The target is a protein of the dual specificity phosphatase family, from the archaeal order Halobacteriales. Its binding site is mostly loops, with a few helical residues, and the design facing it is a 76-residue minibinder.

Target sequence: MPYNFAPATPDEPTVFGACRPGHRRAPPDDTVVDWLSFADDRGIDRVCCLLDGAHLSHYDDLLGTYRDHFGADRVLHAPVTDFEPIDRDLFCDEVLPFLQEADAAGERVLVHCSAGIGRTGHVLALWLVHERGYGLEAAIGAVEAADATRAPLEGGKRLADLRDLRCAD

Starting binder: MGRRFRSARERERLLREVLEIYRRSGGRVMSERGLENLIRIVRAIEDEDDFEHFREYLESFLRHFQERLREWRRRR

Structure prediction before any mutation:
């Protein structure tokens, strides 16, 4: 699949994962415009960008380009340090509500990091746990089995990092 | 075979470096599941073009966990 693109599970209607525009997993000669066109063709309405400053510096203004394309309230920048778990407050207070709003509206969200493997897989697994009733191991396994390359427990991430991440009502 | 052979050797080197990080840390800086996932990803690389598609990711992974190993050893 181009851009390492897939829904979190085959049945997931809302939350999708992918790599960043211009990543080596993208088609040759890829541009941000091509990435956006692909997302449109798949009915993506919103973007949750997990890139920190290191990868964002590859672009003139990636977030601005996203906001121009999708609308400012349909783009979330939730920077996650590569190979590290997402901060609890960032996930619970920003990412999860953003995904829940899209789900309630029948809109699709593309969650991406650099490769679409670790940080993306991590967030997708957390979504399944928090909103789809998955047990933790089942969510991890489902994301790992996606028709895409995902690793929710990439490298230094532990089962406890996901287990201990709980959001208050 | 030369192009494929070069990519195959580099993939084997990367796997050995990852395994060494895991072994030297006794699993303290990298989880067993994380190691298994990375081995799966590296072994799914089929040719030179596919390897170039993953190279940035693999190099970043190694730099990160080599640093984690050094930090862990200093604290031991």
């Amino acid at each position: 699949m181009p851009y390492n693109f897939a829904p979190a599970t085959p049945d997931e209607p809302t939350v999708f994962g992918a790599c960043r525009p211009g990543h080596r997993r993208a088609p040759p000669d890829d541009t941000v415009v091509d990435w956006l066109s692909f997302a449109d063709d798949r009915g993506i309405d919103r973007v949750c960008c997990l890139l920190d400053g290191a990868h964002l510096s590859h672009y003139d203004d990636l977030l601005g380009t996203y906001r121009d394309h999708f609308g400012a309230d349909r783009v979330l920048h939730a920077p996650v340090t590569d190979f590290e778990p997402i901060d609890r407050d960032l996930f619970c207070d920003e990412v999860l509500p953003f995904l829940q709003e899209a789900d309630a509206a029948g809109e699709r969200v593309l969650v991406h990091c650099s490769a679409g493997i670790g940080r993306t897989g991590h967030v997708l697994a957390l979504w399944l746990v928090h909103e789809r009733g998955y047990g933790l191991e089942a969510a991890i396994g489902a994301v790992e089995a996606a028709d895409a390359t995902r690793a929710p427990l990439e490298g230094g991430k532990r089962l406890a990092d996901l287990r201990d991440l709980r959001c208050a009502d | 075979m030369g192009r494929r052979f070069r990519s195959a050797r580099e993939r084997e080197r990367l796997l050995r470096e990852v395994l060494e990080i895991y072994r030297r840390s006794g699993g303290r800086v990298m989880s067993e599941r994380g190691l298994e996932n990375l081995i799966r990803i590296v072994r799914a690389i089929e040719d030179e073009d596919d390897f170039e598609h993953f190279r940035e990711y693999l190099e970043s992974f190694l730099r990160h966990f080599q640093e984690r190993l050094r930090e862990w050893r200093r604290r031991r």

Every structure here is a model, and every effect on binding comes from computation rather than experiment. Each step makes one change to the parent, the best design so far, and is compared with it.

## Step 1: F65M

The binder's F65, in helix 3, rests against the target's F83, G155 and G156. How does binding shift, if at all, with F65M?

Predicted binding probably shifts downward, so the parent stays. The variant has no reliable placement on the target. A flexible methionine may be a poor substitute for a flat ring against this aromatic and glycine surface.

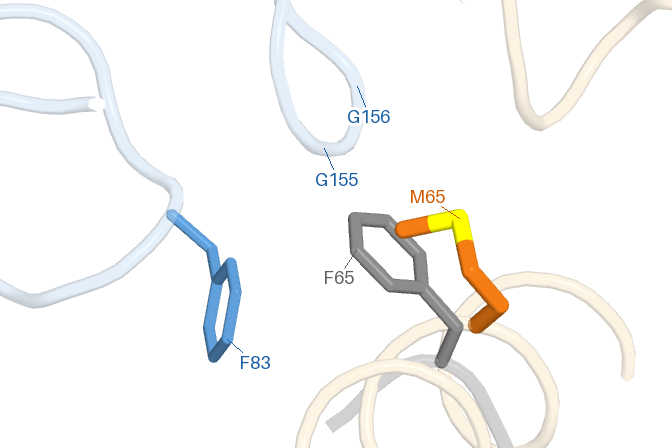
F65M beside the target's F83, G155 and G156, with the old side chain gray, the new one orange and target residues blue. Here and below, any dashes link polar atoms that lie close in one sampled model; some don't hold up in repeat predictions, and the text doesn't count them.

## Step 2: E56N

Also in helix 3, the binder's E56 forms a salt bridge with the target's R20. Would E56N help or hurt?

It is predicted to help, and this becomes the parent. The asparagine only grazes the target's H23, so new contacts hardly explain the gain. This spot may simply prefer an uncharged side chain.

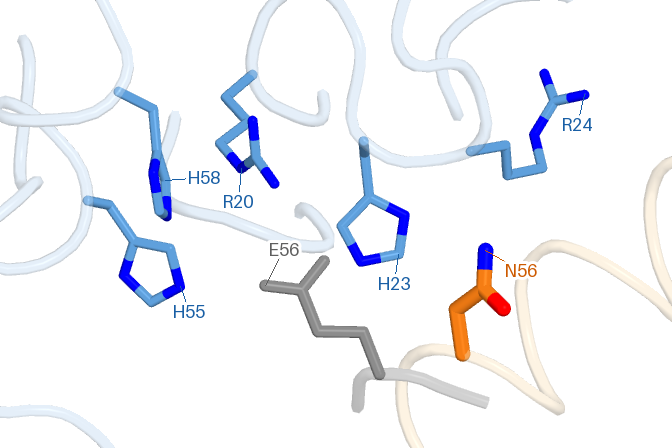
E56N with the target's R20, H23 and R24.

## Step 3: R11L

The binder's R11 sits in helix 1 and makes no lasting contact with the target. How would R11L change the interaction?

It would strengthen it greatly, by prediction, and is carried forward alongside E56N. Leucine doesn't reach the target either, but contacts shift elsewhere. The binder's N37 and R40 gain hydrogen bonds to the target backbone at L153 and A148 respectively, while its G27 and S31 let go of the target's R158. Leucine may steady the fold and so reposition helix 2, though the contacts can't establish that.

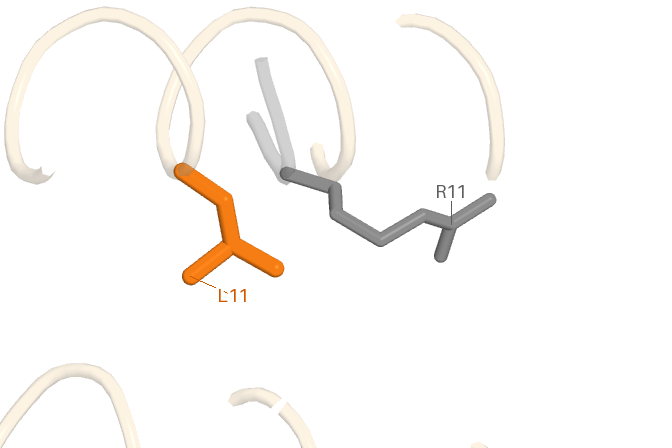
R11L, with the old binder laid onto the new pose and no target residue close enough to draw.

## Step 4: R33I

In helix 2, the binder's R33 makes a salt bridge with the target's E144 and leans on its L153. Is R33I likely to be harmful?

Yes, predicted binding falls, and the parent stays. Isoleucine still meets L153 but cannot pair with E144, which suggests that the charge matters.

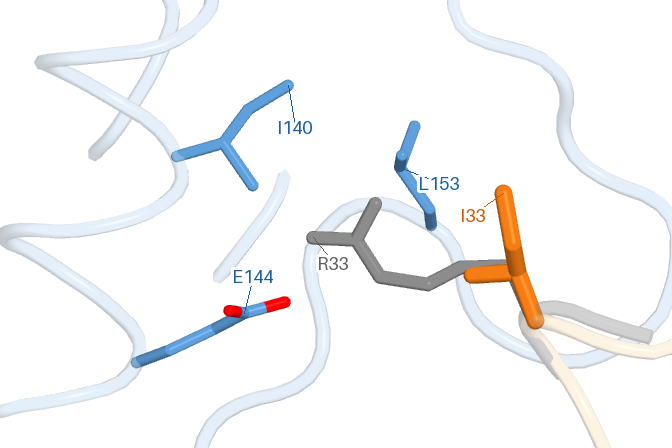
R33I with the target's I140, E144 and L153.

## Step 5: H53A

The binder's H53, in helix 3, nestles among the target's N4, C19, H23 and A115, hydrogen bonding to H23 and the A115 backbone. What's the likely effect of H53A?

A large predicted loss, so the change is dropped. Alanine just brushes H23, presumably leaving empty a niche that histidine filled.

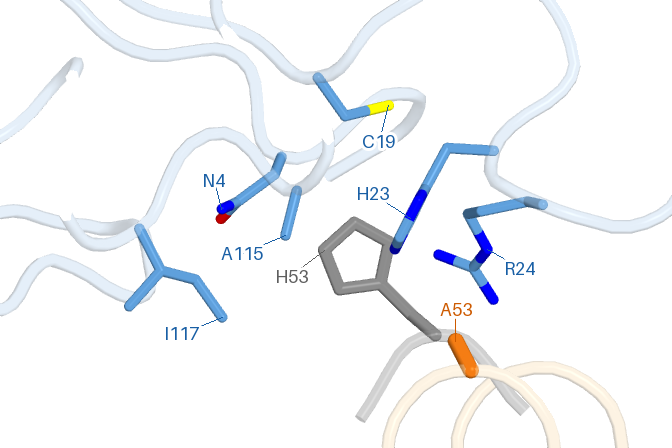
H53A with the target's N4, C19, H23 and A115.

## Step 6: R33F

Back to the binder's R33, partner of the target's E144 and L153. Does R33F impair binding?

Yes, severely in the model, and arginine stays. The ring touches L153, but the salt bridge goes, as does the one from the binder's R40 to E144. As with isoleucine, hydrophobic contact seems unable to replace the charge.

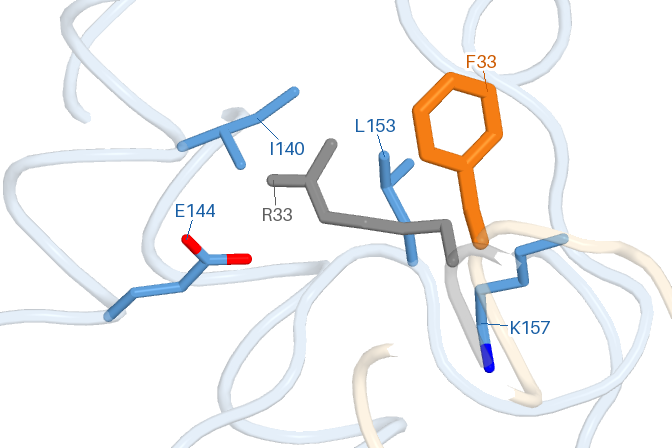
R33F with the target's I140, E144, L153 and K157.

## Step 7: I41V

The binder's I41, in helix 2, lies against the target's I117 and T149. Which way, if any, does binding move with I41V?

Sharply downward, says the prediction, so the parent stands. Valine reaches both residues, yet the binder's N37 and R40 lose polar contacts. Being one carbon shorter, it may let helix 2 settle differently.

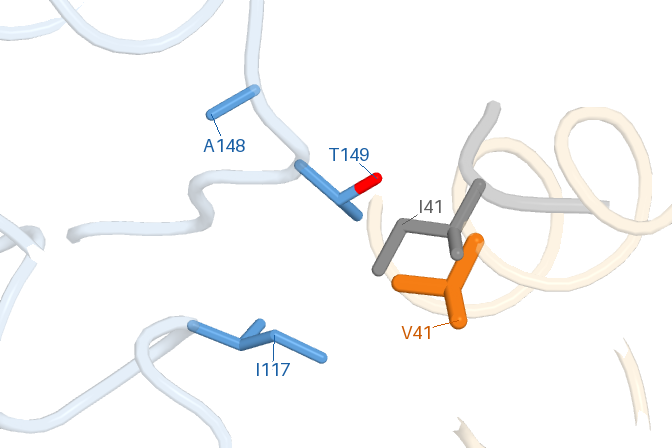
I41V with the target's I117, A148 and T149.

## Step 8: M30F

The binder's M30, in a loop, skims the target's G155 and G156. Would M30F help or hurt?

It is predicted to hurt and isn't kept. Phenylalanine sits more fully against G155, so the contacts don't explain the loss.

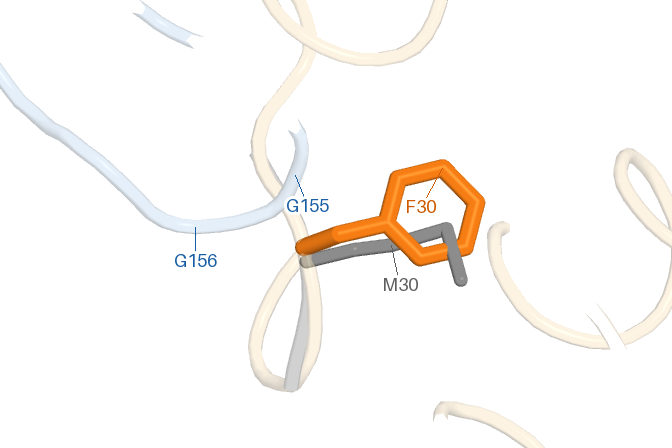
M30F with the target's G155 and G156.

## Step 9: H64F

In helix 3, the binder's H64 touches the target's F83. What would H64F do to the interaction?

It would weaken it greatly, by prediction, so histidine stays. The new ring still meets F83, and the binder's R40 trades a backbone hydrogen bond at the target's A148 for one at E144. Neither clearly explains the drop, although a polar ring may better suit a spot near the target's acidic D82 and E84.

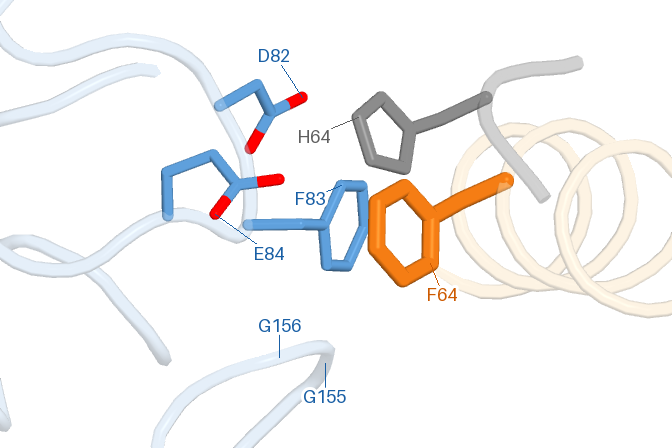
H64F with the target's D82, F83 and E84.

## Step 10: Y57E

The binder's Y57, in helix 3, contacts the target's F83, A115 and I117 and hydrogen bonds to its E154. Is Y57E likely to be harmful?

Yes, the expected harm is large, and the parent stays. No dependable bound arrangement emerges. Glutamate would put a negative charge among nonpolar residues and near E154, a plausible double penalty.

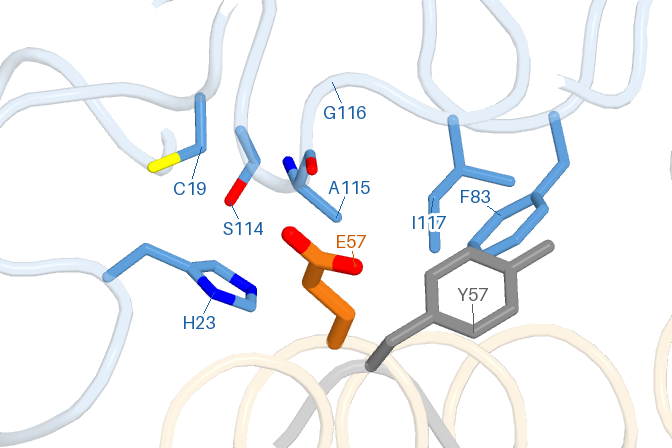
Y57E laid onto the earlier design's pose, with the target's F83, A115 and I117.

## Step 11: N37W

In helix 2, the binder's N37 touches the target's A151 and hydrogen bonds to its L153 backbone. What's the likely effect of N37W?

A large loss in predicted binding, so it is discarded. Tryptophan reaches the target's I117 and A151 but gives up the hydrogen bond. Its bulk seems to disturb the binder's R40, which loses its bonds to the target backbone, and I41, which loses I117.

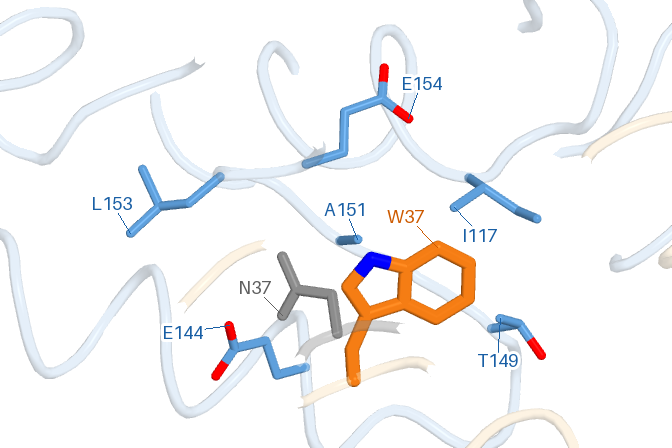
N37W with the target's I117, A151 and L153.

## Step 12: H53F

The binder's H53 fills the niche formed by the target's N4, C19, H23 and A115. Does H53F impair binding?

No, predicted binding is about the same, and with no gain the parent stays. Phenylalanine loses A115 but keeps N4, C19 and H23, hydrogen bonding to the last through its own backbone. A flat ring may matter more here than histidine's polar atoms.

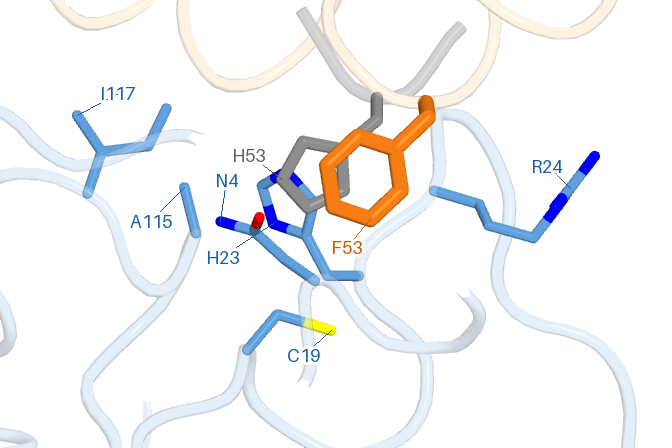
H53F with the target's N4, C19, H23 and A115.

## Step 13: H53Q

The binder's H53 also uses its side chain for hydrogen bonding, with the target's H23 and A115 as partners. How does binding shift with H53Q?

It shifts far downward in the model, and histidine stays. Glutamine makes only glancing contact with the target's M1, N4 and H23. Polar groups without a ring appear insufficient.

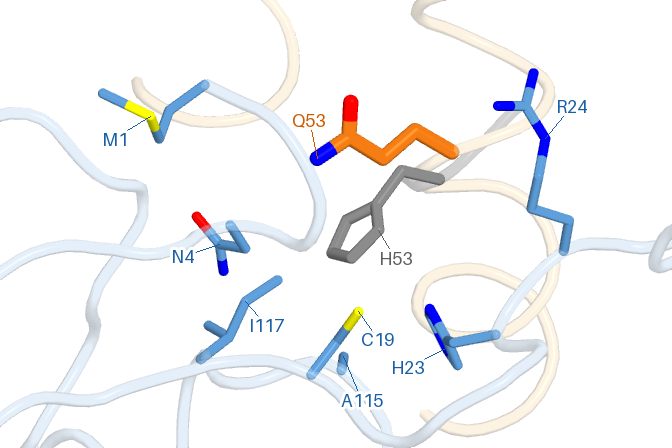
H53Q with the target's M1, N4, H23 and A115.

## Step 14: R40K

The binder's R40, in helix 2, pairs with the target's E144 and hydrogen bonds to its backbone at A148 and R150. Would R40K help or hurt?

It would hurt, the model suggests, so arginine stays. Lysine keeps the charge but hardly reaches E144 and makes neither backbone bond. Arginine's broad guanidinium group probably serves several partners at once in a way that a single amine cannot.

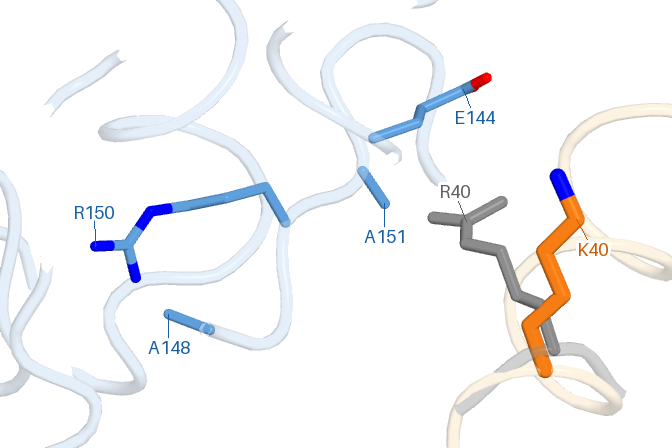
R40K with the target's E144, A148 and R150.

## Step 15: H53E

The binder's H53 sits against the target's H23, with N4, C19 and A115 around it. How would H53E change the interaction?

It is predicted to weaken it greatly and is dropped. The model cannot place this variant with confidence. Glutamate lacks a ring, and its charge is probably costly to tuck into this niche.

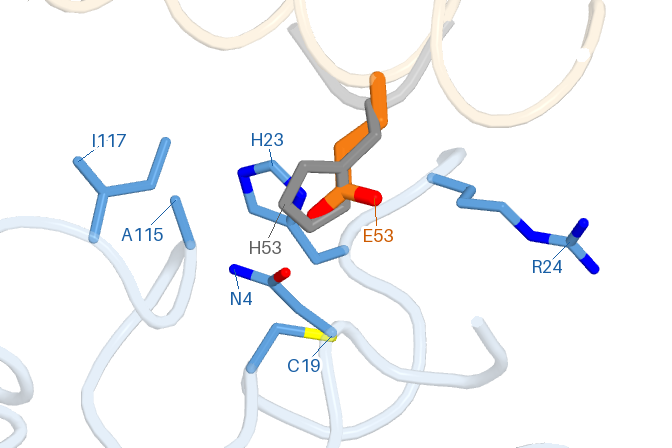
H53E laid onto the earlier design's pose, with the target's N4, C19, H23 and A115.

## Step 16: F65T

In the current parent, the binder's F65 covers the target's F83 and G155. Is F65T likely to be harmful?

Yes, predicted binding drops steeply, and phenylalanine stays. As with methionine, there is no trustworthy model of the complex. Small, polar threonine likely cannot cover the surface that the ring does.

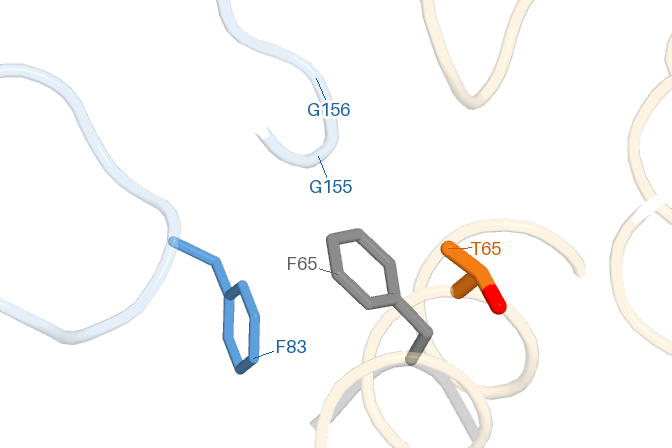
F65T with the target's F83, G155 and G156.

## Step 17: G34N

The binder's G34, in helix 2, lightly touches the target's L153 and G155. What's the likely effect of G34N?

No real change is predicted, so the parent stays. Asparagine hydrogen bonds to the G155 backbone, but the binder's S31 and F61 lose their hold on that same glycine. The gain and losses may cancel.

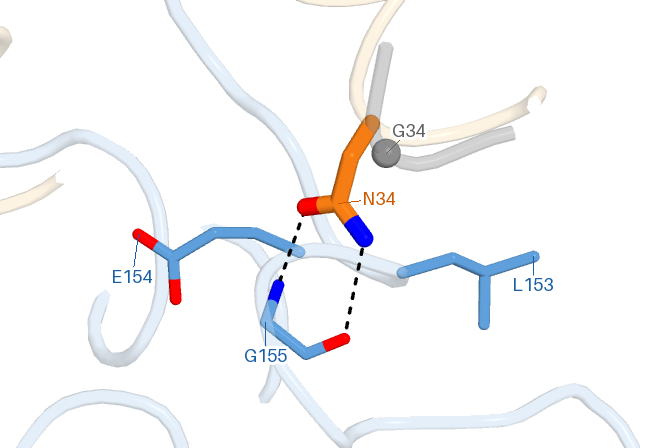
G34N with the target's L153, E154 and G155.

## Step 18: N56L

In the current parent, the binder's N56 hydrogen bonds to the backbone of the target's H23. Does N56L impair binding?

No, modelled binding is left about intact, and asparagine stays. Leucine lies against the target's H23 and R24 instead. That fits the idea that shedding glutamate's charge mattered more than any particular new contact.

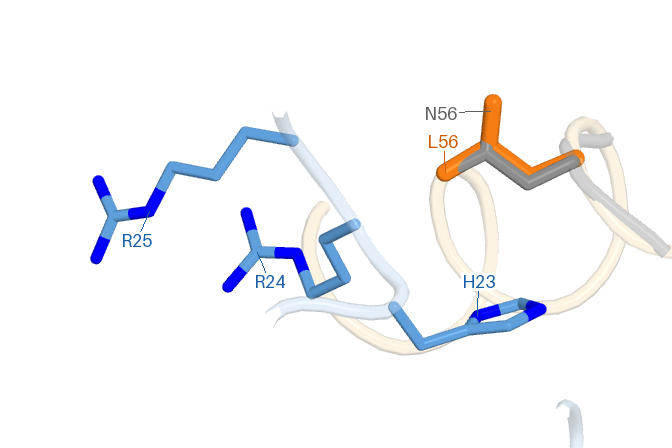
N56L with the target's H23, R24 and R25.

## What this target wants

The best design carries E56N and R11L. It has a confidently modelled interface and is predicted to bind far better than the start.

Final binder: MGRRFRSARELERLLREVLEIYRRSGGRVMSERGLENLIRIVRAIEDEDDFEHFRNYLESFLRHFQERLREWRRRR

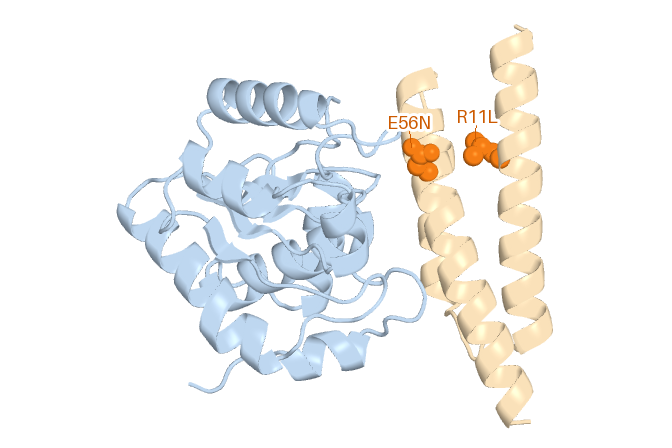
The final complex, with the target pale blue, the binder pale orange and the side chains that differ from the start as orange spheres.

On the binder's helix 3, the predictions favor rings. Position 53 takes histidine or phenylalanine beside the target's H23. Y57, H64 and F65 gather around the target's F83, along with the untested F61, and even exchanging histidine for phenylalanine at 64 is costly. Position 56 does better with neutral asparagine or leucine than with glutamate.

On helix 2, they favor arginines at 33 and 40 facing the target's E144, a compact asparagine at 37 to reach the target backbone, and isoleucine over valine at 41. Away from the interface, leucine is preferred to arginine at binder position 11.

The predictions argue against acids at binder positions 53 and 57, ringless side chains at 53 and 65, hydrophobic replacements for R33, lysine at 40, and added bulk at 30 or 37.